Engineer: The target is a DUF551 domain-containing protein from Bacteroidales.

Target sequence: MKKNIREAIKEHLYANAFATDPNNPGFVDRFFEHTKAAEWGADWRINSVWHDVKELPENNTWFLAQIGNDCFDTFTMRVESDRWKQWCKGMNIIRWSYIKDLLPNMED

Starting nanobody sequence: EVQLVESGGGLVQPGRSLTLSCAASGFSVRYGNAGWYRQAPGKQRELVAAIGQIHTGYADSVKGRFTISRDNAKNSIYLQMNSLRPEDTALYYCAADDPDRGADYWGQGTQVTVSS

Predicted starting complex, target first:
């Protein structure tokens, strides 16, 4: 099972750079600060891939659309401002993300 | 050659039903989006119904009365129009996306007239 992002960050910090003595002066403050910075970066990365419906997707690219609450569908289309507005209203799209930005990175 | 051909329009009385068909040739409707649009005289063309891979969507003015569907075996898109009103009178266009070519296609339209 995948852990939530907060749990994953804490495990990483414990396993790698902060496997030092927890009684070290400043350990708790630095651990907390690094955890906060990592959470901010993860939240930023997740939020940065989603676009408001006021932004038009690039023509003929695949995107994932959130339809109302927690429902999703994928689309590719030629986008003109009026067509996009009508499409979002008709399908109840509230935000969207390019599929390419959701794919995992290639690993070495 | 790529074509979208609408059919099923006509003159009907208020309260009746009509089914529009949109037959595609030269490309598949299976993997793209499709929609029905309409344009009444003196008005802008408006989306009536849309169909994606999983979900359908409708203009507020037709919700509960119109249903869009896709038949992949017949490579066709349909619009079932129930409880027709005079305000539904318009030229109805089918549009479909072809992801393989990065293009969208439009039919020439079929007239629907709702009158006593």
């Amino acid at each position: 099972m995948k852990k939530n992002i907060r749990e994953a960050i804490k495990e990483h910090l414990y396993a790698n750079a902060f496997a030092t003595d927890p009684n070290n002066p400043g350990f708790v403050d630095r651990f907390f600060e690094h955890t906060k910075a990592a959470e901010w970066g993860a939240d930023w990365r997740i939020n940065s891939v989603w676009h408001d419906v006021k932004e038009l997707p690039e023509n003929n690219t695949w995107f994932l659309a959130q339809i109302g609450n927690d429902c999703f569908d994928t689309f590719t289309m030629r986008v003109e401002s009026d067509r996009w507005k009508q499409w979002c209203k008709g399908m109840n799209i509230i935000r969207w993300s390019y599929i390419k930005d959701l794919l995992p990175n290639m690993e070495d | 050659e790529v074509q979208l051909v609408e059919s099923g329009g006509g003159l009907v009385q208020p309260g009746r039903s009509l089914t529009l068909s949109c037959a595609a040739s030269g490309f598949s409707v299976r993997y793209g989006n499709a929609g029905w649009y309409r344009q009444a005289p003196g008005k802008q063309r408006e989306l009536v119904a849309a169909i994606g891979q999983i979900h359908t969507g409708y203009a507020d003015s037709v919700k509960g009365r119109f249903t869009i569907s896709r038949d992949n075996a017949k490579n066709s898109i349909y619009l079932q129009m129930n409880s027709l009103r005079p305000e539904d009178t318009a030229l109805y266009y089918c549009a479909a996306d072809d992801p393989d070519r990065g293009a969208d296609y439009w039919g020439q339209g079929t007239q629907v007239t709702v009158s006593s």

Analyst: Every structure and binding effect described here is computed, not measured.

Engineer: What does A50Y, in the binder's CDR2, do in the first trial?

Analyst: The variant is predicted to bind more weakly, so the starting design remains the incumbent, the best so far. Binder Ala50 rests against target Trp87 and Met91, whereas the tyrosine version has no reliably modelled placement. A methyl group probably fits against these hydrophobic side chains where a large ring cannot.

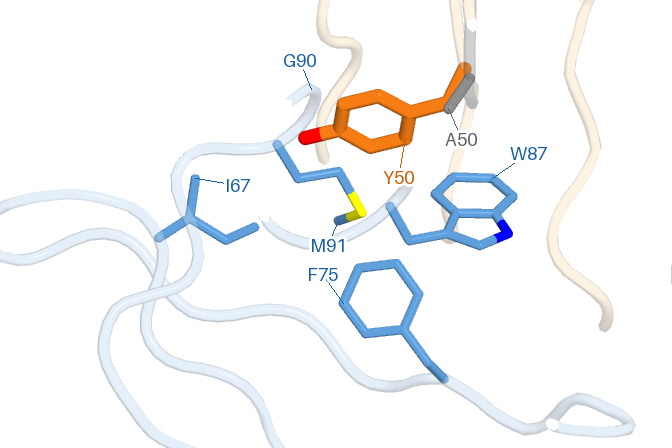
A50Y with target Phe75, Trp87 and Met91, showing the old side chain in gray, the new one in orange and target residues in blue. Only one of the repeated predictions is pictured each time, with dashes for its possible hydrogen bonds; the text counts only contacts that most of the models share.

Engineer: What about Q53R, in the same loop?

Analyst: Predicted binding is about the same, and the swap is not kept. With either glutamine or arginine, binder position 53 hydrogen-bonds to target Asp73 through its backbone. That bond needs no particular side chain, and the added positive charge finds no salt bridge with the aspartate.

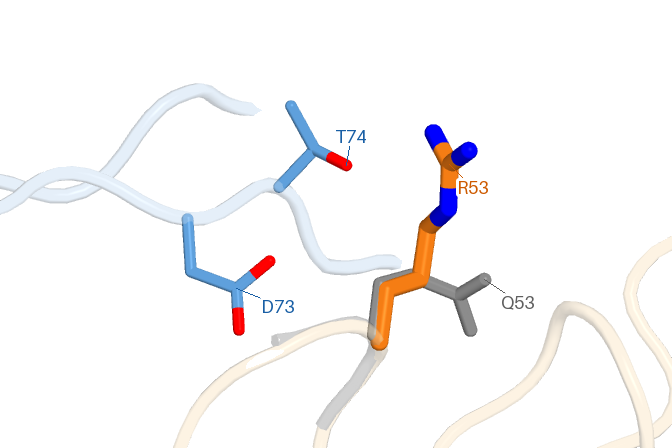
Q53R with target Asp73 and Thr74.

Engineer: How does A103Q fare in CDR3?

Analyst: It makes no appreciable predicted difference, so alanine stays. Binder Ala103 only grazes target Asn60 and Arg78, and glutamine just brushes Asn60. At this fringe of the interface, a longer polar side chain seems to find nothing useful to hold.

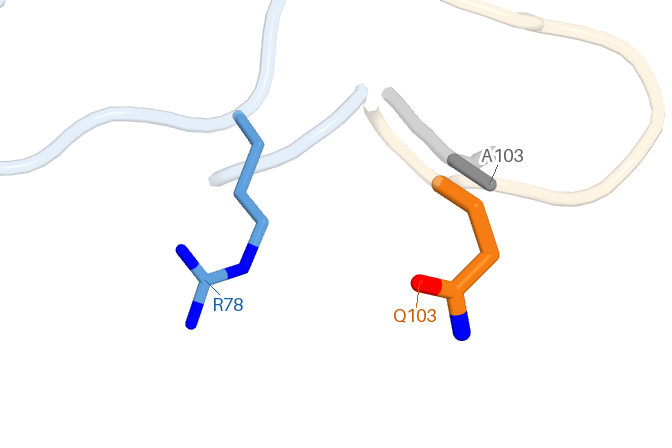
A103Q with target Arg78.

Engineer: What happens with N33R+I54L+G57N+A103R, which spans all three CDRs?

Analyst: It is a predicted loss, and the set is dropped. In the incumbent, binder Asn33 lies against target Phe75 and Trp87 and hydrogen-bonds to the Thr76 backbone. Binder Ile54 meets target Asp73 through packing and a backbone hydrogen bond, while binder Gly57 and Ala103 make only glancing contact.

The variant cannot be placed with confidence. Arginine may be too bulky for the aromatic surroundings of position 33, but this trial cannot separate the swaps.

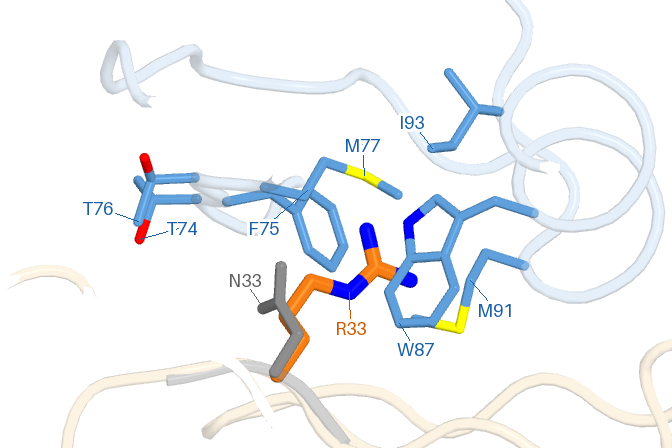
N33R, overlaid on the earlier design's pose, with target Phe75, Thr76, Met77 and Trp87.

Engineer: And Y58L, in CDR2?

Analyst: The prediction is essentially level, and Tyr58 stays. Binder position 58 bonds backbone to backbone with target Gly90, and leucine preserves that hydrogen bond, so the ring appears dispensable. Elsewhere, binder Tyr37 loses its hydrogen bond to target Arg83 without an evident net cost.

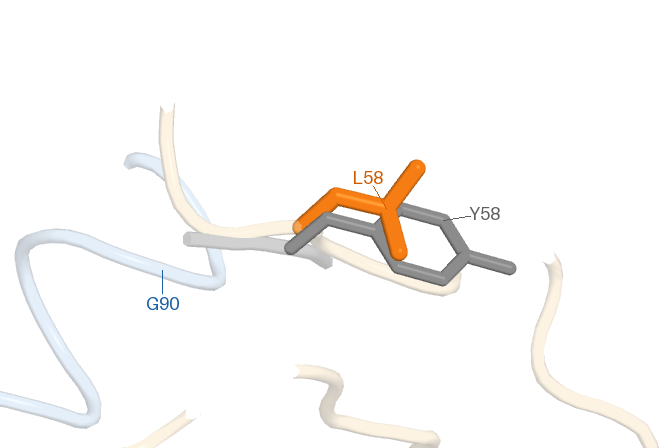
Y58L with target Gly90.

Engineer: How does Y31N+G57K+Y58F+G102S compare?

Analyst: It is predicted to bind worse, leaving the incumbent in place. Beforehand, binder Tyr31 skims target Trp62, and binder Gly57 skims target Gly90 and Met91. The backbones of binder Tyr58 and Gly102 hydrogen-bond to target Gly90 and Asn60, respectively.

Afterwards, no dependable arrangement emerges. Replacing two glycines could crowd the interface or restrict the loops, though no single swap can be blamed.

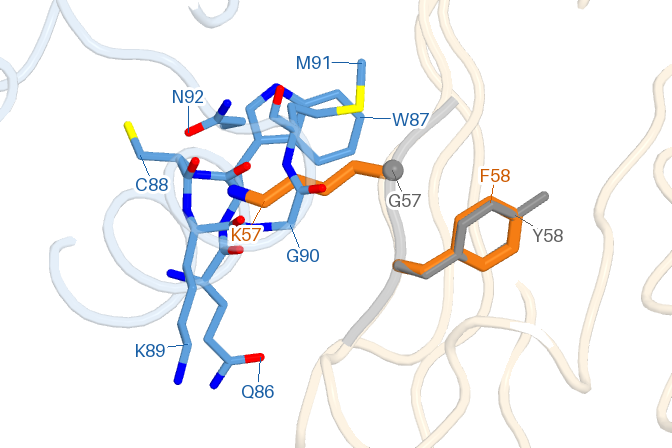
G57K and Y58F, overlaid on the earlier design's pose, with target residues Gln86 through Asn92.

Engineer: Back at binder position 53, what does Q53K give?

Analyst: Predicted binding hardly moves, so lysine is not adopted. It retains glutamine's backbone bond to target Asp73, and adds packing against target Trp62 and a hydrogen bond to Thr74. The cost of immobilizing and partly desolvating a flexible, charged side chain may cancel those additions.

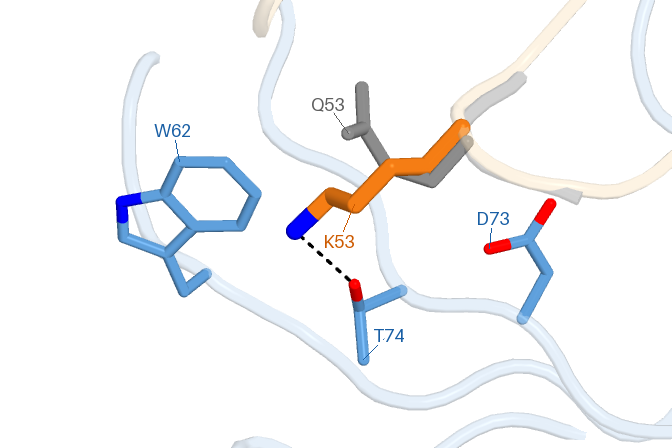
Q53K with target Trp62, Asp73 and Thr74.

Engineer: What comes of I51D+T56I+G57R+D97Y?

Analyst: This variant is predicted to bind more weakly and is set aside. Binder Ile51, Thr56 and Gly57 lightly touch the target helix bearing Trp87, Gly90 and Met91. Binder Asp97, in CDR3, does more, sitting against target Met77 and forming a salt bridge with Arg83.

Tyrosine cannot supply that charge pairing, which is one possible cause. With several swaps and no trustworthy model of the new complex, it remains a guess.

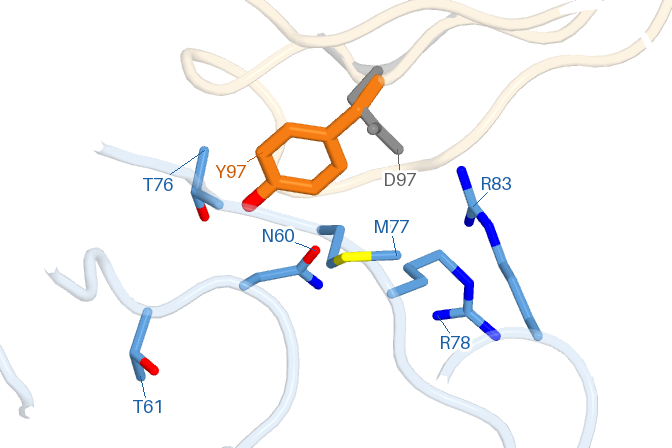
D97Y, overlaid on the earlier design's pose, with target Met77, Arg78 and Arg83.

Engineer: What does D104L do, in CDR3?

Analyst: It brings a predicted gain and becomes the incumbent. Binder Asp104 lies against target Arg78 and forms salt bridges with Arg78 and Arg83. Leucine gives up the bridges and packs against both arginines. Arginine has a hydrocarbon stem as well as a charged tip, and covering it may be worth more than exposed charge pairs that compete with water.

The gain comes despite binder Asn33, Tyr37 and Pro99 losing contacts with target Phe75, Arg83 and Trp62, respectively.

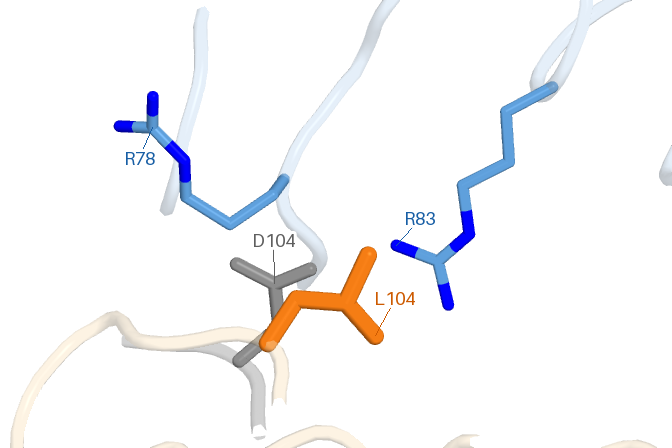
D104L with target Arg78 and Arg83.

Engineer: With Leu104 carried forward, how does H55R in CDR2 do?

Analyst: It is a predicted tie, so histidine stays. Both side chains lean on target Ile67 and Cys71, and the binder backbone bonds to target Asp73 in either case. Arginine also lies along Asp73, but forms no salt bridge. Either residue seems able to cover this part of the strands.

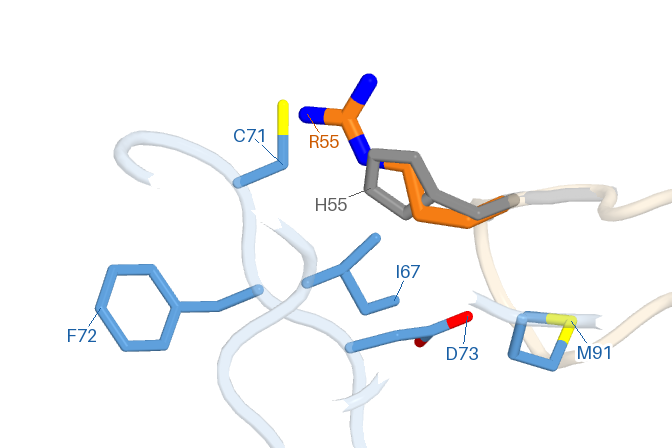
H55R with target Ile67, Cys71 and Asp73.

Engineer: And N33S, in CDR1?

Analyst: No real change is predicted, and the incumbent stands. Like asparagine, serine hydrogen-bonds to the target's Thr76 backbone and contacts Trp87, so a smaller residue appears sufficient. Binder Tyr37, Gln53 and His55 pick up contacts while binder Arg45 loses its backbone bond to target Gln86, with no net benefit.

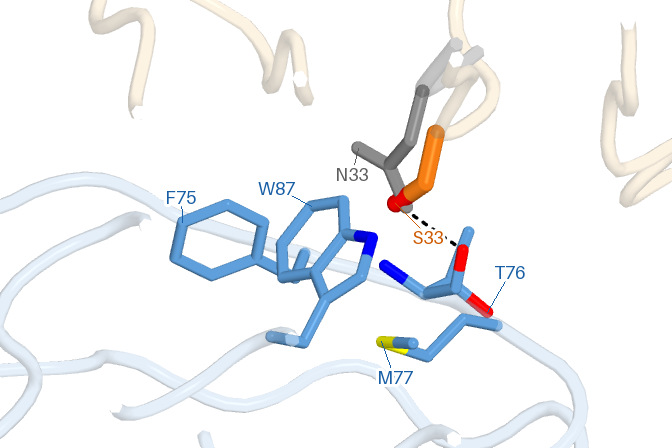
N33S with target Phe75, Thr76, Met77 and Trp87.

Engineer: What is the effect of G52S, in CDR2?

Analyst: It is predicted to bind about equally well and is not retained. Binder Gly52 only brushes target Asp73, Phe75 and Met91. Serine hydrogen-bonds to Asp73 and presses against Phe75, and binder His55 also engages Asp73 more. These added contacts do not explain the flat result.

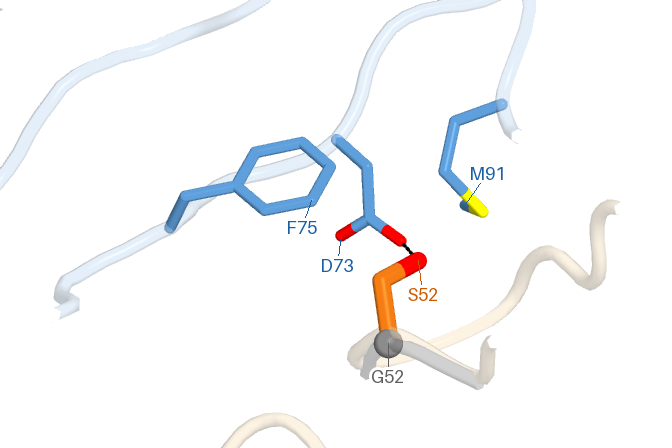
G52S with target Asp73, Phe75 and Met91.

Engineer: Where does Y31T+A50D+G57I+L104P land?

Analyst: It is predicted to bind far worse and is discarded. Binder Tyr31 and Gly57 have only marginal contacts, but binder Ala50 sits against target Trp87 and Met91, and binder Leu104 against target Arg78 and Arg83.

The variant has no convincing placement. Aspartate would put charge against a hydrophobic patch, proline could distort CDR3, and isoleucine adds bulk where there was no side chain. Any of these might contribute.

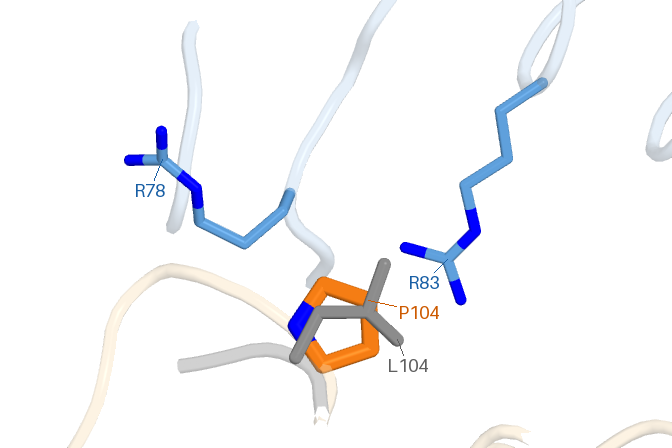
L104P, overlaid on the earlier design's pose, with target Arg78 and Arg83.

Engineer: What about A50S alone?

Analyst: Weaker binding is predicted, so Ala50 stays. Alanine's fit against target Trp87 and Met91 gives way to an uncertain complex. Serine is barely larger, so bulk alone is unlikely to explain both this and the tyrosine result. The site seems to favor a residue that is both small and nonpolar.

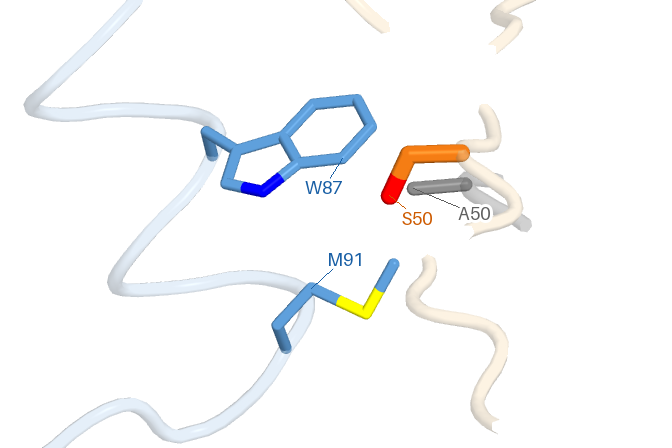
A50S with target Trp87 and Met91.

Engineer: And G57T alone?

Analyst: That is a large predicted loss, and glycine is retained. Binder Gly57 scarcely meets target Gly90 and Met91, yet with threonine the binder has no reliable position. There may be no room for a side chain beside the helix, or CDR2 may need glycine's backbone angles. Every earlier combination replacing Gly57 also lost ground, which fits either idea without proving a shared cause.

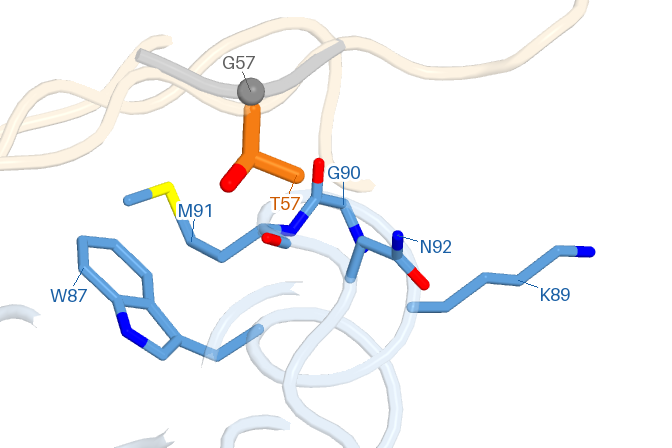
G57T, overlaid on the earlier design's pose, with target Trp87, Gly90 and Met91.

Engineer: How does Q53T turn out?

Analyst: Predicted binding is roughly unchanged, and glutamine stays. The backbone bond to target Asp73 disappears, leaving threonine in faint contact with target Asp73 and Thr74. Binder His55 gains a hydrogen bond to Asp73, which may compensate.

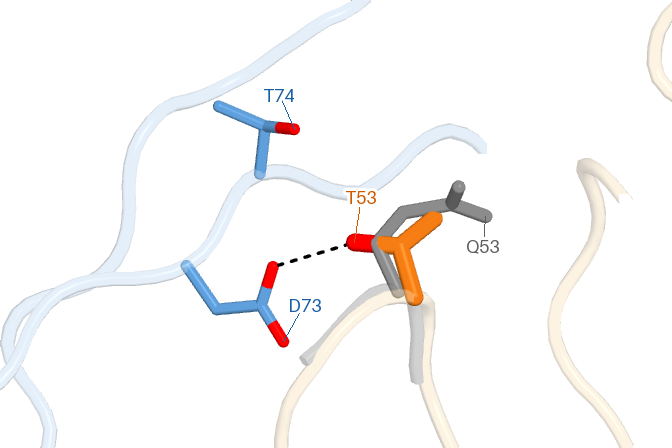
Q53T with target Asp73 and Thr74.

Engineer: What does Y31G+N33A+R101Y+A103P do across CDR1 and CDR3?

Analyst: It is predicted to bind more tightly, and all four swaps enter the incumbent. Binder Arg101 has no persistent contact, whereas Tyr101 lies against target Asn60, Thr61, Trp62 and Thr76. A broad aromatic ring plausibly suits this loop and the adjoining strand.

Binder Ala33 keeps the contact with target Trp87 but gives up asparagine's bond to the Thr76 backbone. Binder positions 31 and 103 still only graze target Trp62 and Arg78, though glycine and proline could alter loop flexibility. Elsewhere in the binder, Tyr37 and Gln53 gain contacts while Arg45, Pro99 and Gly102 lose some. Tyr101 is an attractive explanation, but no trial isolates it.

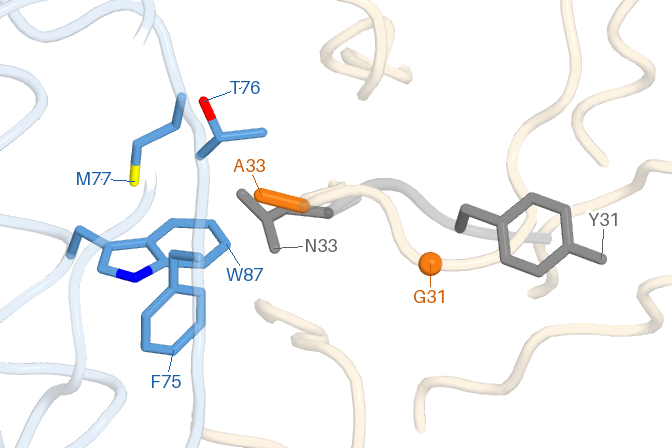
N33A and Y31G with target Phe75, Thr76, Met77 and Trp87.

Engineer: On that background, what does G32A do in CDR1?

Analyst: It is predicted to bind better and is carried forward. Neither glycine nor alanine makes lasting contact with the target here, so the effect is probably indirect. Binder Ala33 now reaches target Met77. Binder Gln53 settles against target Asp73, and its hydrogen bond to target Thr74 shifts to that residue's backbone, while binder Ile54 loses its packing on Asp73. Alanine may steady a loop that otherwise has consecutive glycines.

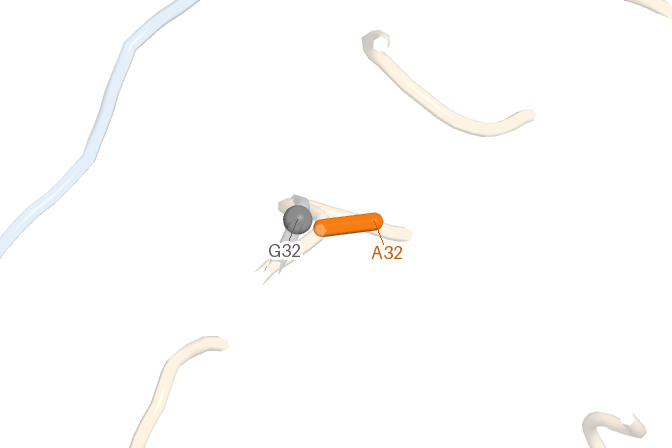
G32A, with no target residue near enough to be drawn.

Engineer: Which design is best overall?

Analyst: The one carrying Y31G+G32A+N33A+R101Y+A103P+D104L. It is predicted to bind far better than the start, although confidence in its modelled interface is only moderate.

Final sequence: EVQLVESGGGLVQPGRSLTLSCAASGFSVRGAAAGWYRQAPGKQRELVAAIGQIHTGYADSVKGRFTISRDNAKNSIYLQMNSLRPEDTALYYCAADDPDYGPLYWGQGTQVTVSS

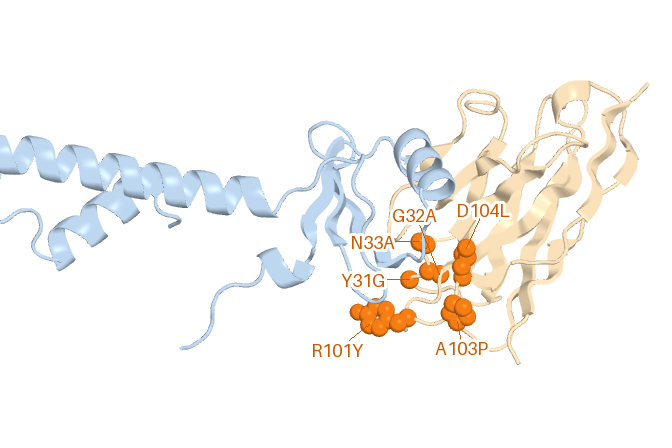
The whole final complex, with the target pale blue, the binder pale orange and side chains that differ from the start as orange spheres.

Engineer: What does this target want from a binder?

Analyst: Along the target helix, the predictions favor a small, nonpolar binder Ala50 against target Trp87 and Met91, and glycine at binder position 57. The binder's framework adds Tyr37, Leu47 and Asp60, meeting target Arg83, Gln86 and Lys89 respectively, though no swap tests them.

The backbone of binder residues 53 to 55 holds target Asp73, and that of residue 58 holds target Gly90. Positions 53, 55 and 58 tolerate the single swaps tried, but extra positive charge near Asp73 brings no predicted gain.

In CDR3, the predictions favor leucine over aspartate at 104, beside target Arg83, while binder Asp97 keeps its salt bridge to that arginine. An aromatic binder Tyr101 against the target's Trp62 loop is supported as part of a combination. In CDR1, they favor alanine at 32 and accept small residues at 33.

The swaps to avoid, on these predictions, are bulky or polar residues at binder position 50 and replacements of Gly57. Binder Arg33, Tyr97 and Pro104 also deserve caution, though they appear only alongside a Gly57 swap.